Nanobody mutations against a MaoC-like domain-containing protein

The target is a MaoC-like domain-containing protein from Chloroflexota.

Target sequence: MKNLQVGDDLVPIKKLITMQQILMYADASGDYNPIHIDREFAKNSQFGRNIGHGMMVAATISELMVENFAEAWYKTGRMKMRFKSPVYPEDEIQTSGSIKKSEQIGAKTKITCSVQIIRQDGDTIISGETSVTFKSP

Starting nanobody, numbered sequentially along the chain: QVQLQESGGGLVQAGGSLRLSCAASGISLSRNVLAWYRQTPGKQRERIAIILPDGETYYVDSVKGRFTISRDDAKNTMYLQMNSLIPEDTAVYYCNLIRTINDKNYHFWGRGTQVTVSS

The two are predicted to dock like this:
Amino acid sequence: MKNLQVGDDLVPIKKLITMQQILMYADASGDYNPIHIDREFAKNSQFGRNIGHGMMVAATISELMVENFAEAWYKTGRMKMRFKSPVYPEDEIQTSGSIKKSEQIGAKTKITCSVQIIRQDGDTIISGETSVTFKSP
Amino acid sequence: QVQLQESGGGLVQAGGSLRLSCAASGISLSRNVLAWYRQTPGKQRERIAIILPDGETYYVDSVKGRFTISRDDAKNTMYLQMNSLIPEDTAVYYCNLIRTINDKNYHFWGRGTQVTVSS
């Protein structure tokens, strides 16, 4: 884990979203809604094609925070997020963030991050904010 | 009443082939998600092959290239062609149909058929 200062970028995560991953998430969550898995149904939807599960991609924000803050994320992590646009099969996404604020709260330091998930065409899938709290050195 | 009935299981030598069938009654296979699962004692049931309503198929890596899921709408039956069988393929095989109604998913299962691959 690096020493991070306000304005520093977190180490990002890149993923290729595949139909196999969408099916694996459907298995794990029990969510086989046809918008995710039935291309003909999805063709007639507002999206025009099937979409990945929003929570499947949102989990990469937790992954980002684990990679950058490890145990502090497990113990104290908080996030809020907005879903802005769908993810499609074969999209390449990047989950990234930066240190927005560092606050001293008693004997502890609270780090707030701005985070986002962006697909290859530049559209934002999710934007959000995370925080972790740990003992001040 | 929706019923799924597997057939075609049995004992086969390693390197051999089997074709499993799953006949459906009380529901059309058309427009539903269909899958084959397998389970060995002491392990969780594993989805090994799936065919989507548009006909696209997906497989787990351990069976990819050896197993083929298909369906025959005229017979309301789906199949699993299993080639180049290995002892690790020994399991009870289940067919599965997933129907979505009002954003709820309903799984229908067959009773299972035993496949045993001897070395």
């Amino acid at each position: 884990m690096k020493n991070l200062q306000v304005g520093d970028d977190l180490v990002p995560i890149k993923k290729l979203i595949t139909m196999q991953q969408i099916l694996m998430y459907a298995d794990a969550s029990g969510d086989y809604n046809p918008i995710h898995i039935d291309r003909e149904f999805a063709k007639n939807s507002q999206f025009g094609r099937n979409i990945g599960h929003g929570m499947m991609v949102a989990a990469t924000i937790s992954e980002l925070m684990v990679e950058n803050f490890a145990e502090a994320w497990y113990k104290t992590g908080r996030m809020k997020m907005r879903f802005k646009s769908p993810v499609y099969p074969e999209d390449e996404i990047q989950t990234s963030g930066s240190i927005k604020k560092s606050e001293q709260i008693g004997a502890k330091t609270k780090i707030t991050c701005s985070v986002q998930i962006i697909r290859q065409d530049g559209d934002t899938i999710i934007s959000g904010e995370t925080s972790v709290t740990f003992k001040s050195p | 009443q929706v019923q799924l009935q597997e057939s075609g299981g049995g004992l086969v030598q390693a390197g051999g082939s089997l074709r499993l069938s799953c006949a459906a009654s009380g529901i059309s296979l058309s427009r539903n998600v269909l899958a084959w699962y397998r389970q060995t004692p002491g392990k969780q049931r594993e989805r090994i092959a799936i065919i989507l309503p548009d006909g696209e198929t997906y497989y787990v890596d351990s069976v990819k290239g050896r197993f083929t899921i298909s369906r025959d709408d005229a017979k309301n039956t789906m199949y699993l062609q299993m080639n180049s069988l290995i002892p690790e393929d020994t399991a009870v095989y289940y067919c599965n149909l997933i129907r979505t109604i009002n954003d709820k998913n309903y799984h229908f299962w067959g009773r299972g058929t035993q496949v045993t691959v001897s070395s």

All structures and binding changes here are computed, reflecting how a structure prediction model judges each variant's interface rather than any measurement.

The first step, R31Y in CDR1, is predicted to impair binding. The binder's Arg31 forms salt bridges with the target's Asp38 and Glu40, whereas the tyrosine variant cannot be placed reliably on the target. An uncharged ring is probably a poor substitute for a positive charge beside this acidic patch.

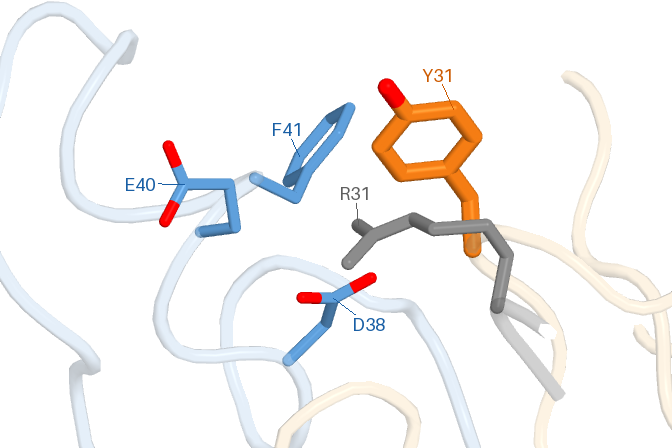
R31Y near the target's Asp38, Glu40 and Phe41, with the old side chain gray, the new one orange and target residues blue. Each close-up shows one of several predicted models, with close polar atoms joined by dashes; the text counts only contacts that most of the models share.

With L52N in CDR2 and I98V in CDR3, the nanobody is less likely to bind, by the model. Its Leu52 only grazes the target's Met19, Leu23 and Ile37, while its Ile98 rests against the target's Tyr32. The variant's position is uncertain. Both mutations remove nonpolar surface, and either could be responsible.

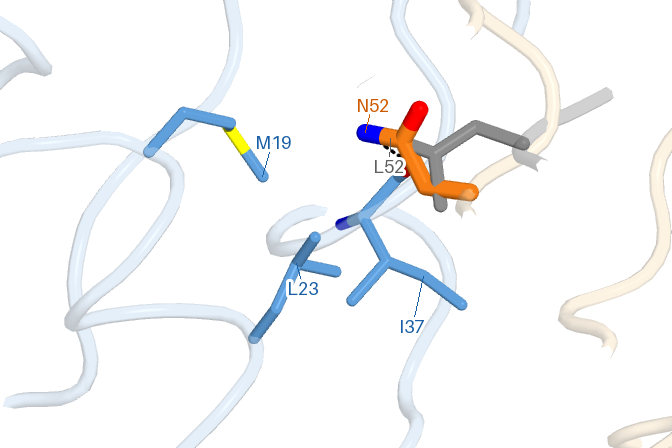
L52N with the target's Met19, Leu23 and Ile37.

T100I in CDR3 gives a predicted loss. The binder's Thr100 hydrogen-bonds to the backbone of the target's Tyr32 and lies against Pro34. Isoleucine keeps the branched shape but lacks the hydroxyl, which may explain why the model finds no convincing arrangement for it.

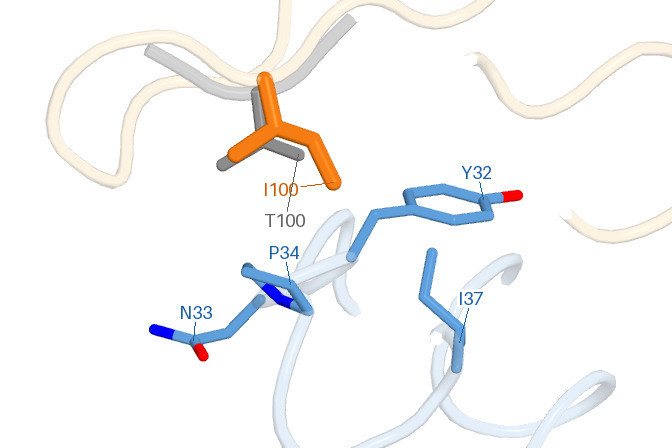
T100I with the target's Tyr32, Asn33, Pro34 and Ile37.

Predicted binding is weaker when R31I is paired with D103E in CDR3. Isoleucine cannot make Arg31's salt bridges, and glutamate lengthens a side chain that hydrogen-bonds to the target's Asn33. No reliable complex emerges. The lost charge could account for this, as with R31Y, so the effect of D103E stays unknown.

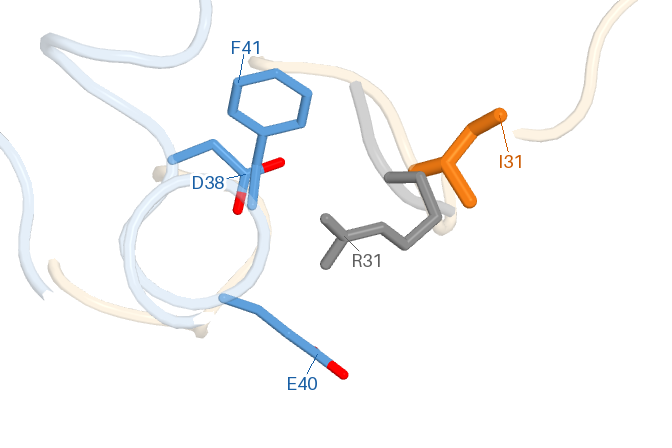
R31I, laid onto the earlier design's pose, with the target's Asp38, Glu40 and Phe41.

Combining R31Y with I98Y is predicted to impair binding. The salt bridges are again given up, and a large ring replaces the isoleucine next to the target's Tyr32, leaving the placement in doubt. Since R31Y is a predicted loss alone, this says little about tyrosine at 98.

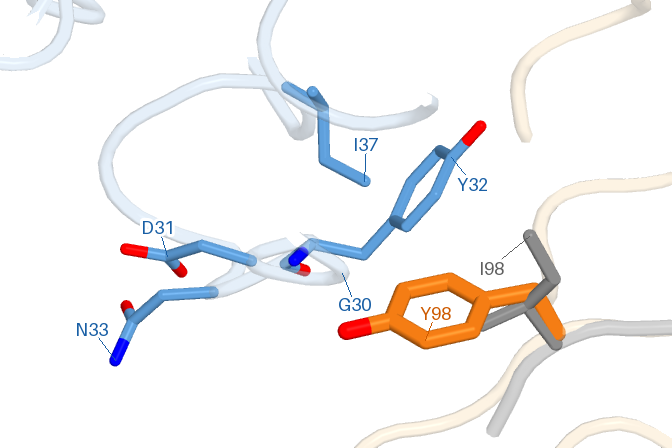
I98Y, laid onto the earlier design's pose, with the target's Gly30, Asp31, Tyr32, Asn33 and Ile37.

Two CDR2 mutations, P53I and Y58F, make the design less likely to bind, by the model. The binder's Pro53 sits against the target's Asp38, and its Tyr58 covers Met19, Gln20 and Leu23 while hydrogen-bonding to Arg39. The variant has no dependable binding position. It sets a bulky nonpolar group beside an acid and removes a hydroxyl, and this step cannot separate the two effects.

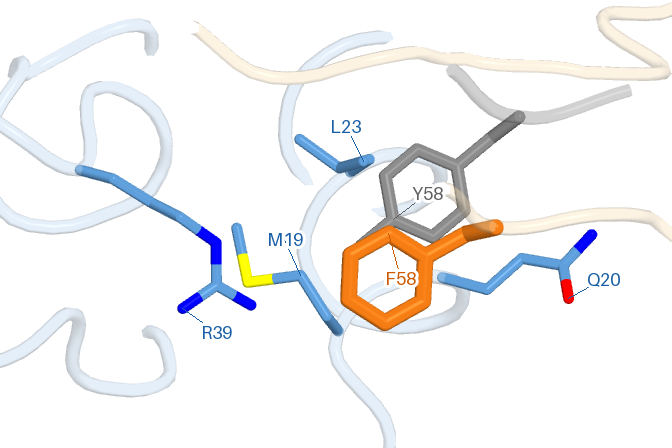
Y58F with the target's Met19, Gln20, Leu23 and Arg39.

P53N together with D103T brings a large predicted gain. Where proline merely touched the target's Asp38, Asn53 hydrogen-bonds to it and to the backbone of Arg39. An amide plausibly suits this polar spot better than proline or isoleucine. Thr103 trades the aspartate's hydrogen bond to the target's Asn33 for contact with Phe41, whose ring is a reasonable partner for threonine's methyl group.

The surrounding interface shifts too. The binder's framework Tyr37 gains a hydrogen bond to the target's Tyr32, and the binder's Arg47 and Leu52 settle against the target's Asp27 and Arg39, respectively. Meanwhile the binder's Arg31 loses its bridge to Asp38, and its Thr100 and Asn105 lose their bonds to the target backbone at Tyr32 and Gly30. Neither mutation can take sole credit, and both go forward in the working design.

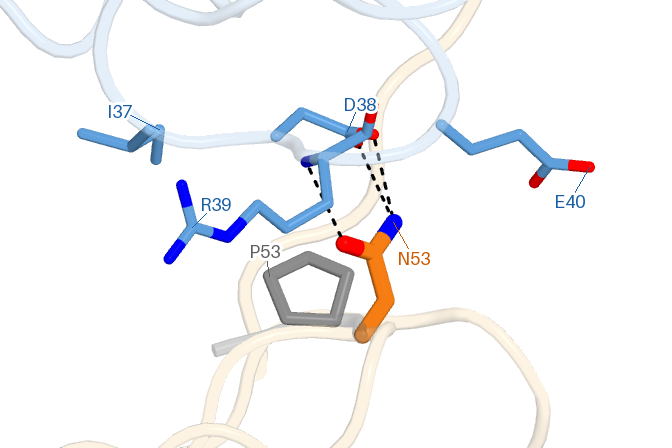
P53N with the target's Ile37, Asp38, Arg39 and Glu40.

Against this working design, predicted binding is much weaker with D54N and Y59Q in CDR2. The binder's Asp54 lies along the target's Arg39 and forms a salt bridge with it, and its Tyr59 makes a backbone hydrogen bond to the target's Gln20. The variant cannot be placed with confidence. Glutamine could keep a backbone bond, so the lost charge is the likelier cause, though it is not isolated.

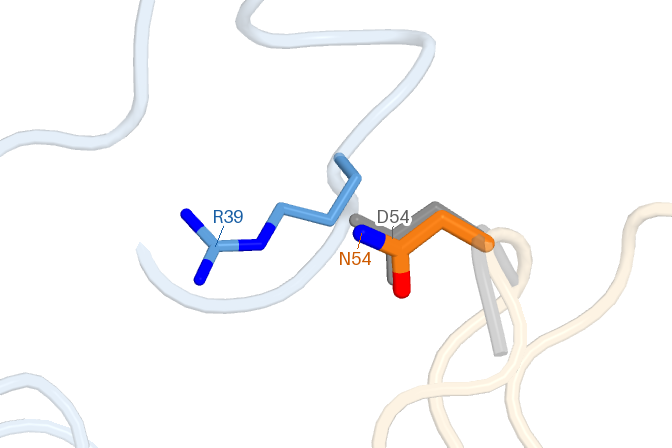
D54N with the target's Arg39.

T100K causes a large predicted loss. In the working design, Thr100 still touches the target's Pro34 and now hydrogen-bonds to Asp38. Lysine might seem a good match for that acid, yet no trustworthy complex results. Taken with T100I, this suggests the position needs a side chain that is both short and polar.

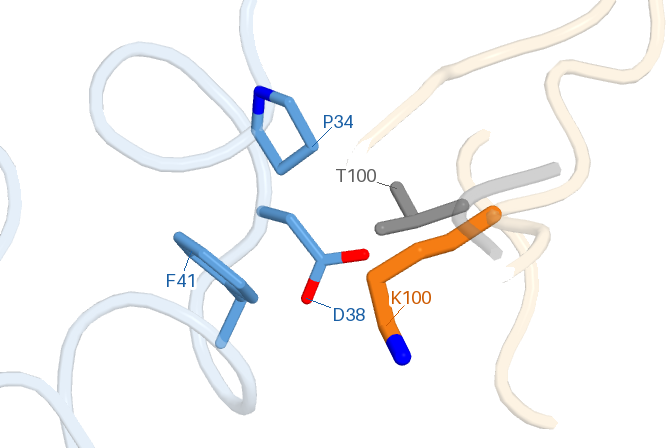
T100K with the target's Pro34, Asp38 and Phe41.

With Y58R and I98T, the nanobody is far less likely to bind, by the model. Arginine replaces the ring over the target's Met19, Gln20 and Leu23 and may bring a like charge near Arg39. Threonine is smaller and more polar than Ile98, which now contacts the target's Ile37 as well as Tyr32. The new contacts are unresolved, and either patch could be suffering.

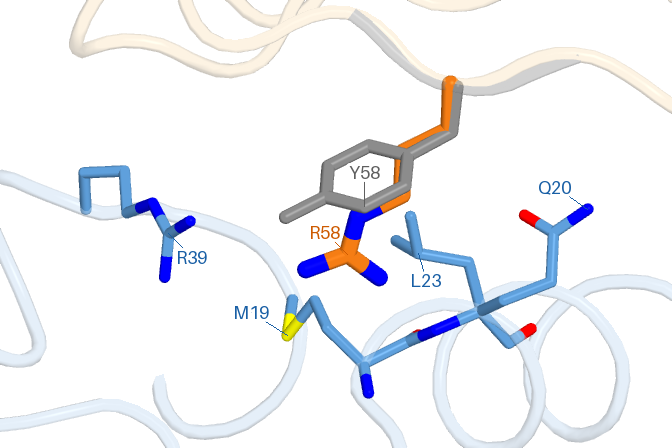
Y58R, laid onto the earlier design's pose, with the target's Met19, Gln20, Leu23 and Arg39.

The pair L52S and D54Y is predicted to impair binding severely. Both original side chains lean on the target's Arg39, with Asp54 also pairing with its charge. Serine has less reach and tyrosine is neutral, so the model's failure to settle on a complex may reflect a lost hold on that arginine.

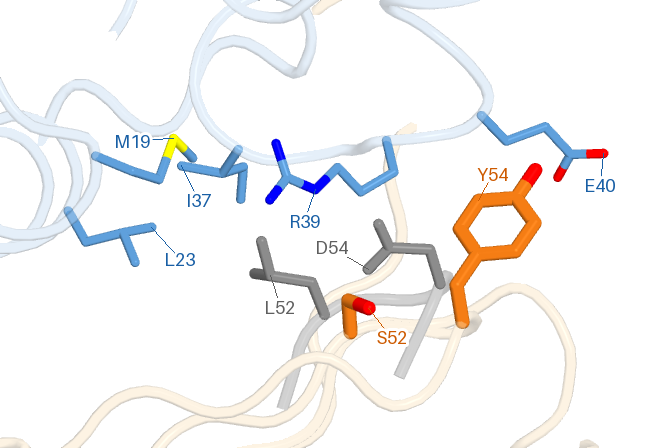
D54Y and L52S, laid onto the earlier design's pose, with the target's Met19, Leu23, Ile37, Arg39 and Glu40.

V33I in CDR1, combined with Y58F, yields a predicted gain. The binder's Val33 hardly reaches the target's Ile37 and Asp38, whereas the longer isoleucine fits against both and probably fills a small gap. Phe58 gives up the hydrogen bond to the target's Arg39 but keeps the ring contacts with Met19, Gln20 and Leu23. The hydroxyl thus looks dispensable here, hinting that P53I drove the earlier predicted loss involving Y58F. The gain belongs to the pair, and both join the working design.

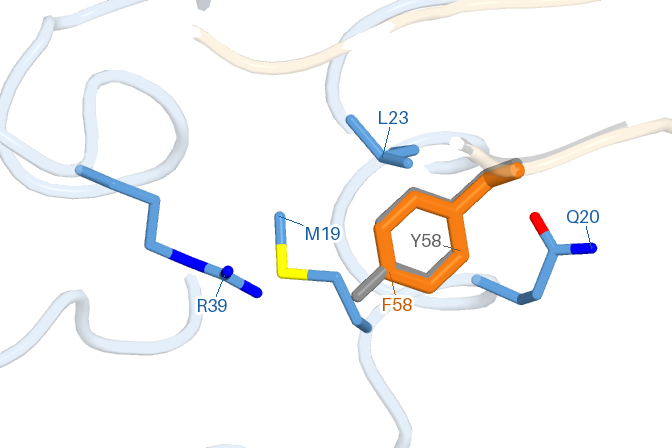
Y58F with the target's Met19, Gln20, Leu23 and Arg39.

Predicted binding is much weaker after I33F and L52I. Phenylalanine may be too large for the space Ile33 fills beside the target's Ile37 and Asp38. Isoleucine branches closer to the backbone than Leu52 and could spoil its fit against the target's Arg39. With no reliable structure, neither explanation can be singled out.

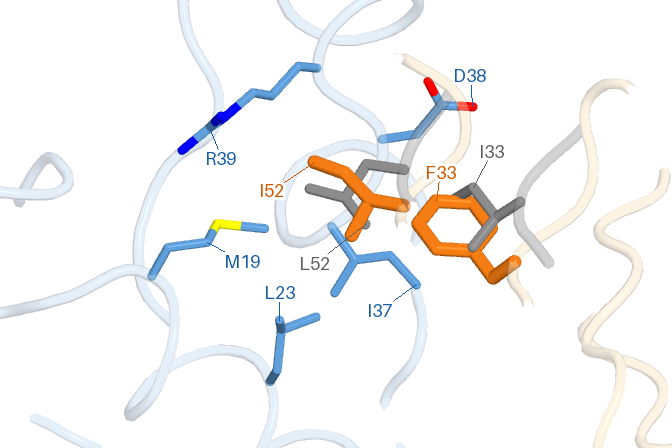
L52I and I33F with the target's Met19, Leu23, Ile37, Asp38 and Arg39.

N105S in CDR3 is predicted to improve binding. Like the asparagine in the working design, serine touches the target's Tyr32 and hydrogen-bonds to its backbone. Elsewhere, the binder's Arg47 moves its close contact from the target's Asp27 to Leu23, keeping the salt bridge to Asp27. The contacts do not clearly explain the gain, although a smaller side chain may fit more easily. The working design takes on Ser105.

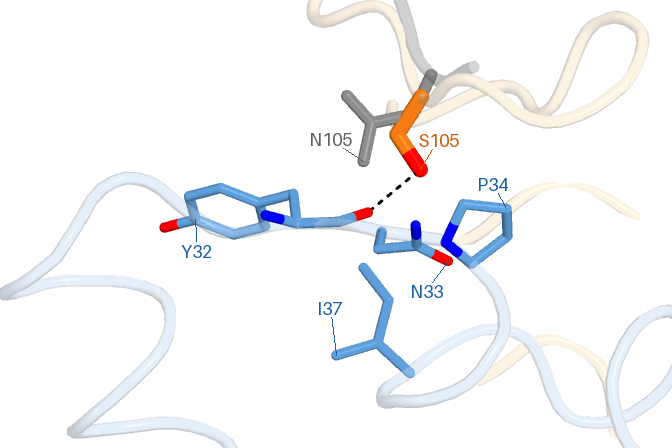
N105S with the target's Tyr32, Asn33, Pro34 and Ile37.

D54N with F58W gives a large predicted loss. The charge facing the target's Arg39 is removed again, and a bulkier ring must fit where Phe58 meets Met19, Gln20 and Leu23. The model cannot position this variant reliably. The missing salt bridge may be enough to explain that, so tryptophan cannot be judged separately.

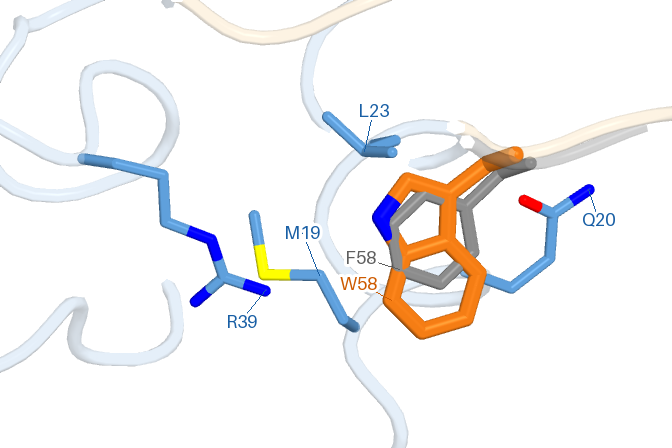
F58W with the target's Met19, Gln20, Leu23 and Arg39.

The best design overall carries V33I, P53N, Y58F, D103T and N105S. By the model, it is far more likely to bind than the starting nanobody, and its interface is predicted with confidence.

Final sequence: QVQLQESGGGLVQAGGSLRLSCAASGISLSRNILAWYRQTPGKQRERIAIILNDGETFYVDSVKGRFTISRDDAKNTMYLQMNSLIPEDTAVYYCNLIRTINTKSYHFWGRGTQVTVSS

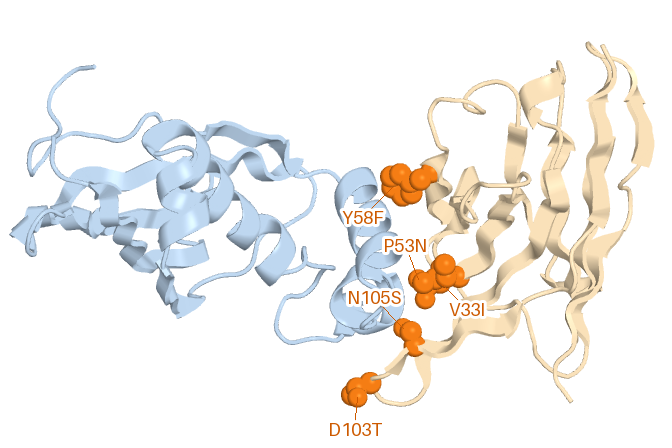
The final complex, with the target pale blue, the binder pale orange and side chains that differ from the start as orange spheres.

The predictions favor a binder that complements the target's Asp38, Arg39 and Glu40. Arg31 pairs with the target's Glu40, Asp54 and Glu56 pair with its Arg39, and Asn53 and Thr100 hydrogen-bond to its Asp38. In the framework, the binder's Tyr37 and Arg47 engage the target's Asp27.

Around these polar contacts, the model prefers closely fitted side chains: Ile33 and Ile98 against the target's Ile37, Leu52 along Arg39, Phe58 over Met19 and Leu23, Thr103 by Phe41, and Ser105 at Tyr32. The clearest changes to avoid are tyrosine at binder position 31 and isoleucine or lysine at 100, each a predicted loss by itself. Removing the charge at 54, replacing Leu52 or Ile98, and putting phenylalanine at 33, isoleucine at 53, or arginine or tryptophan at 58 also look unfavorable, though that evidence comes only from paired mutations.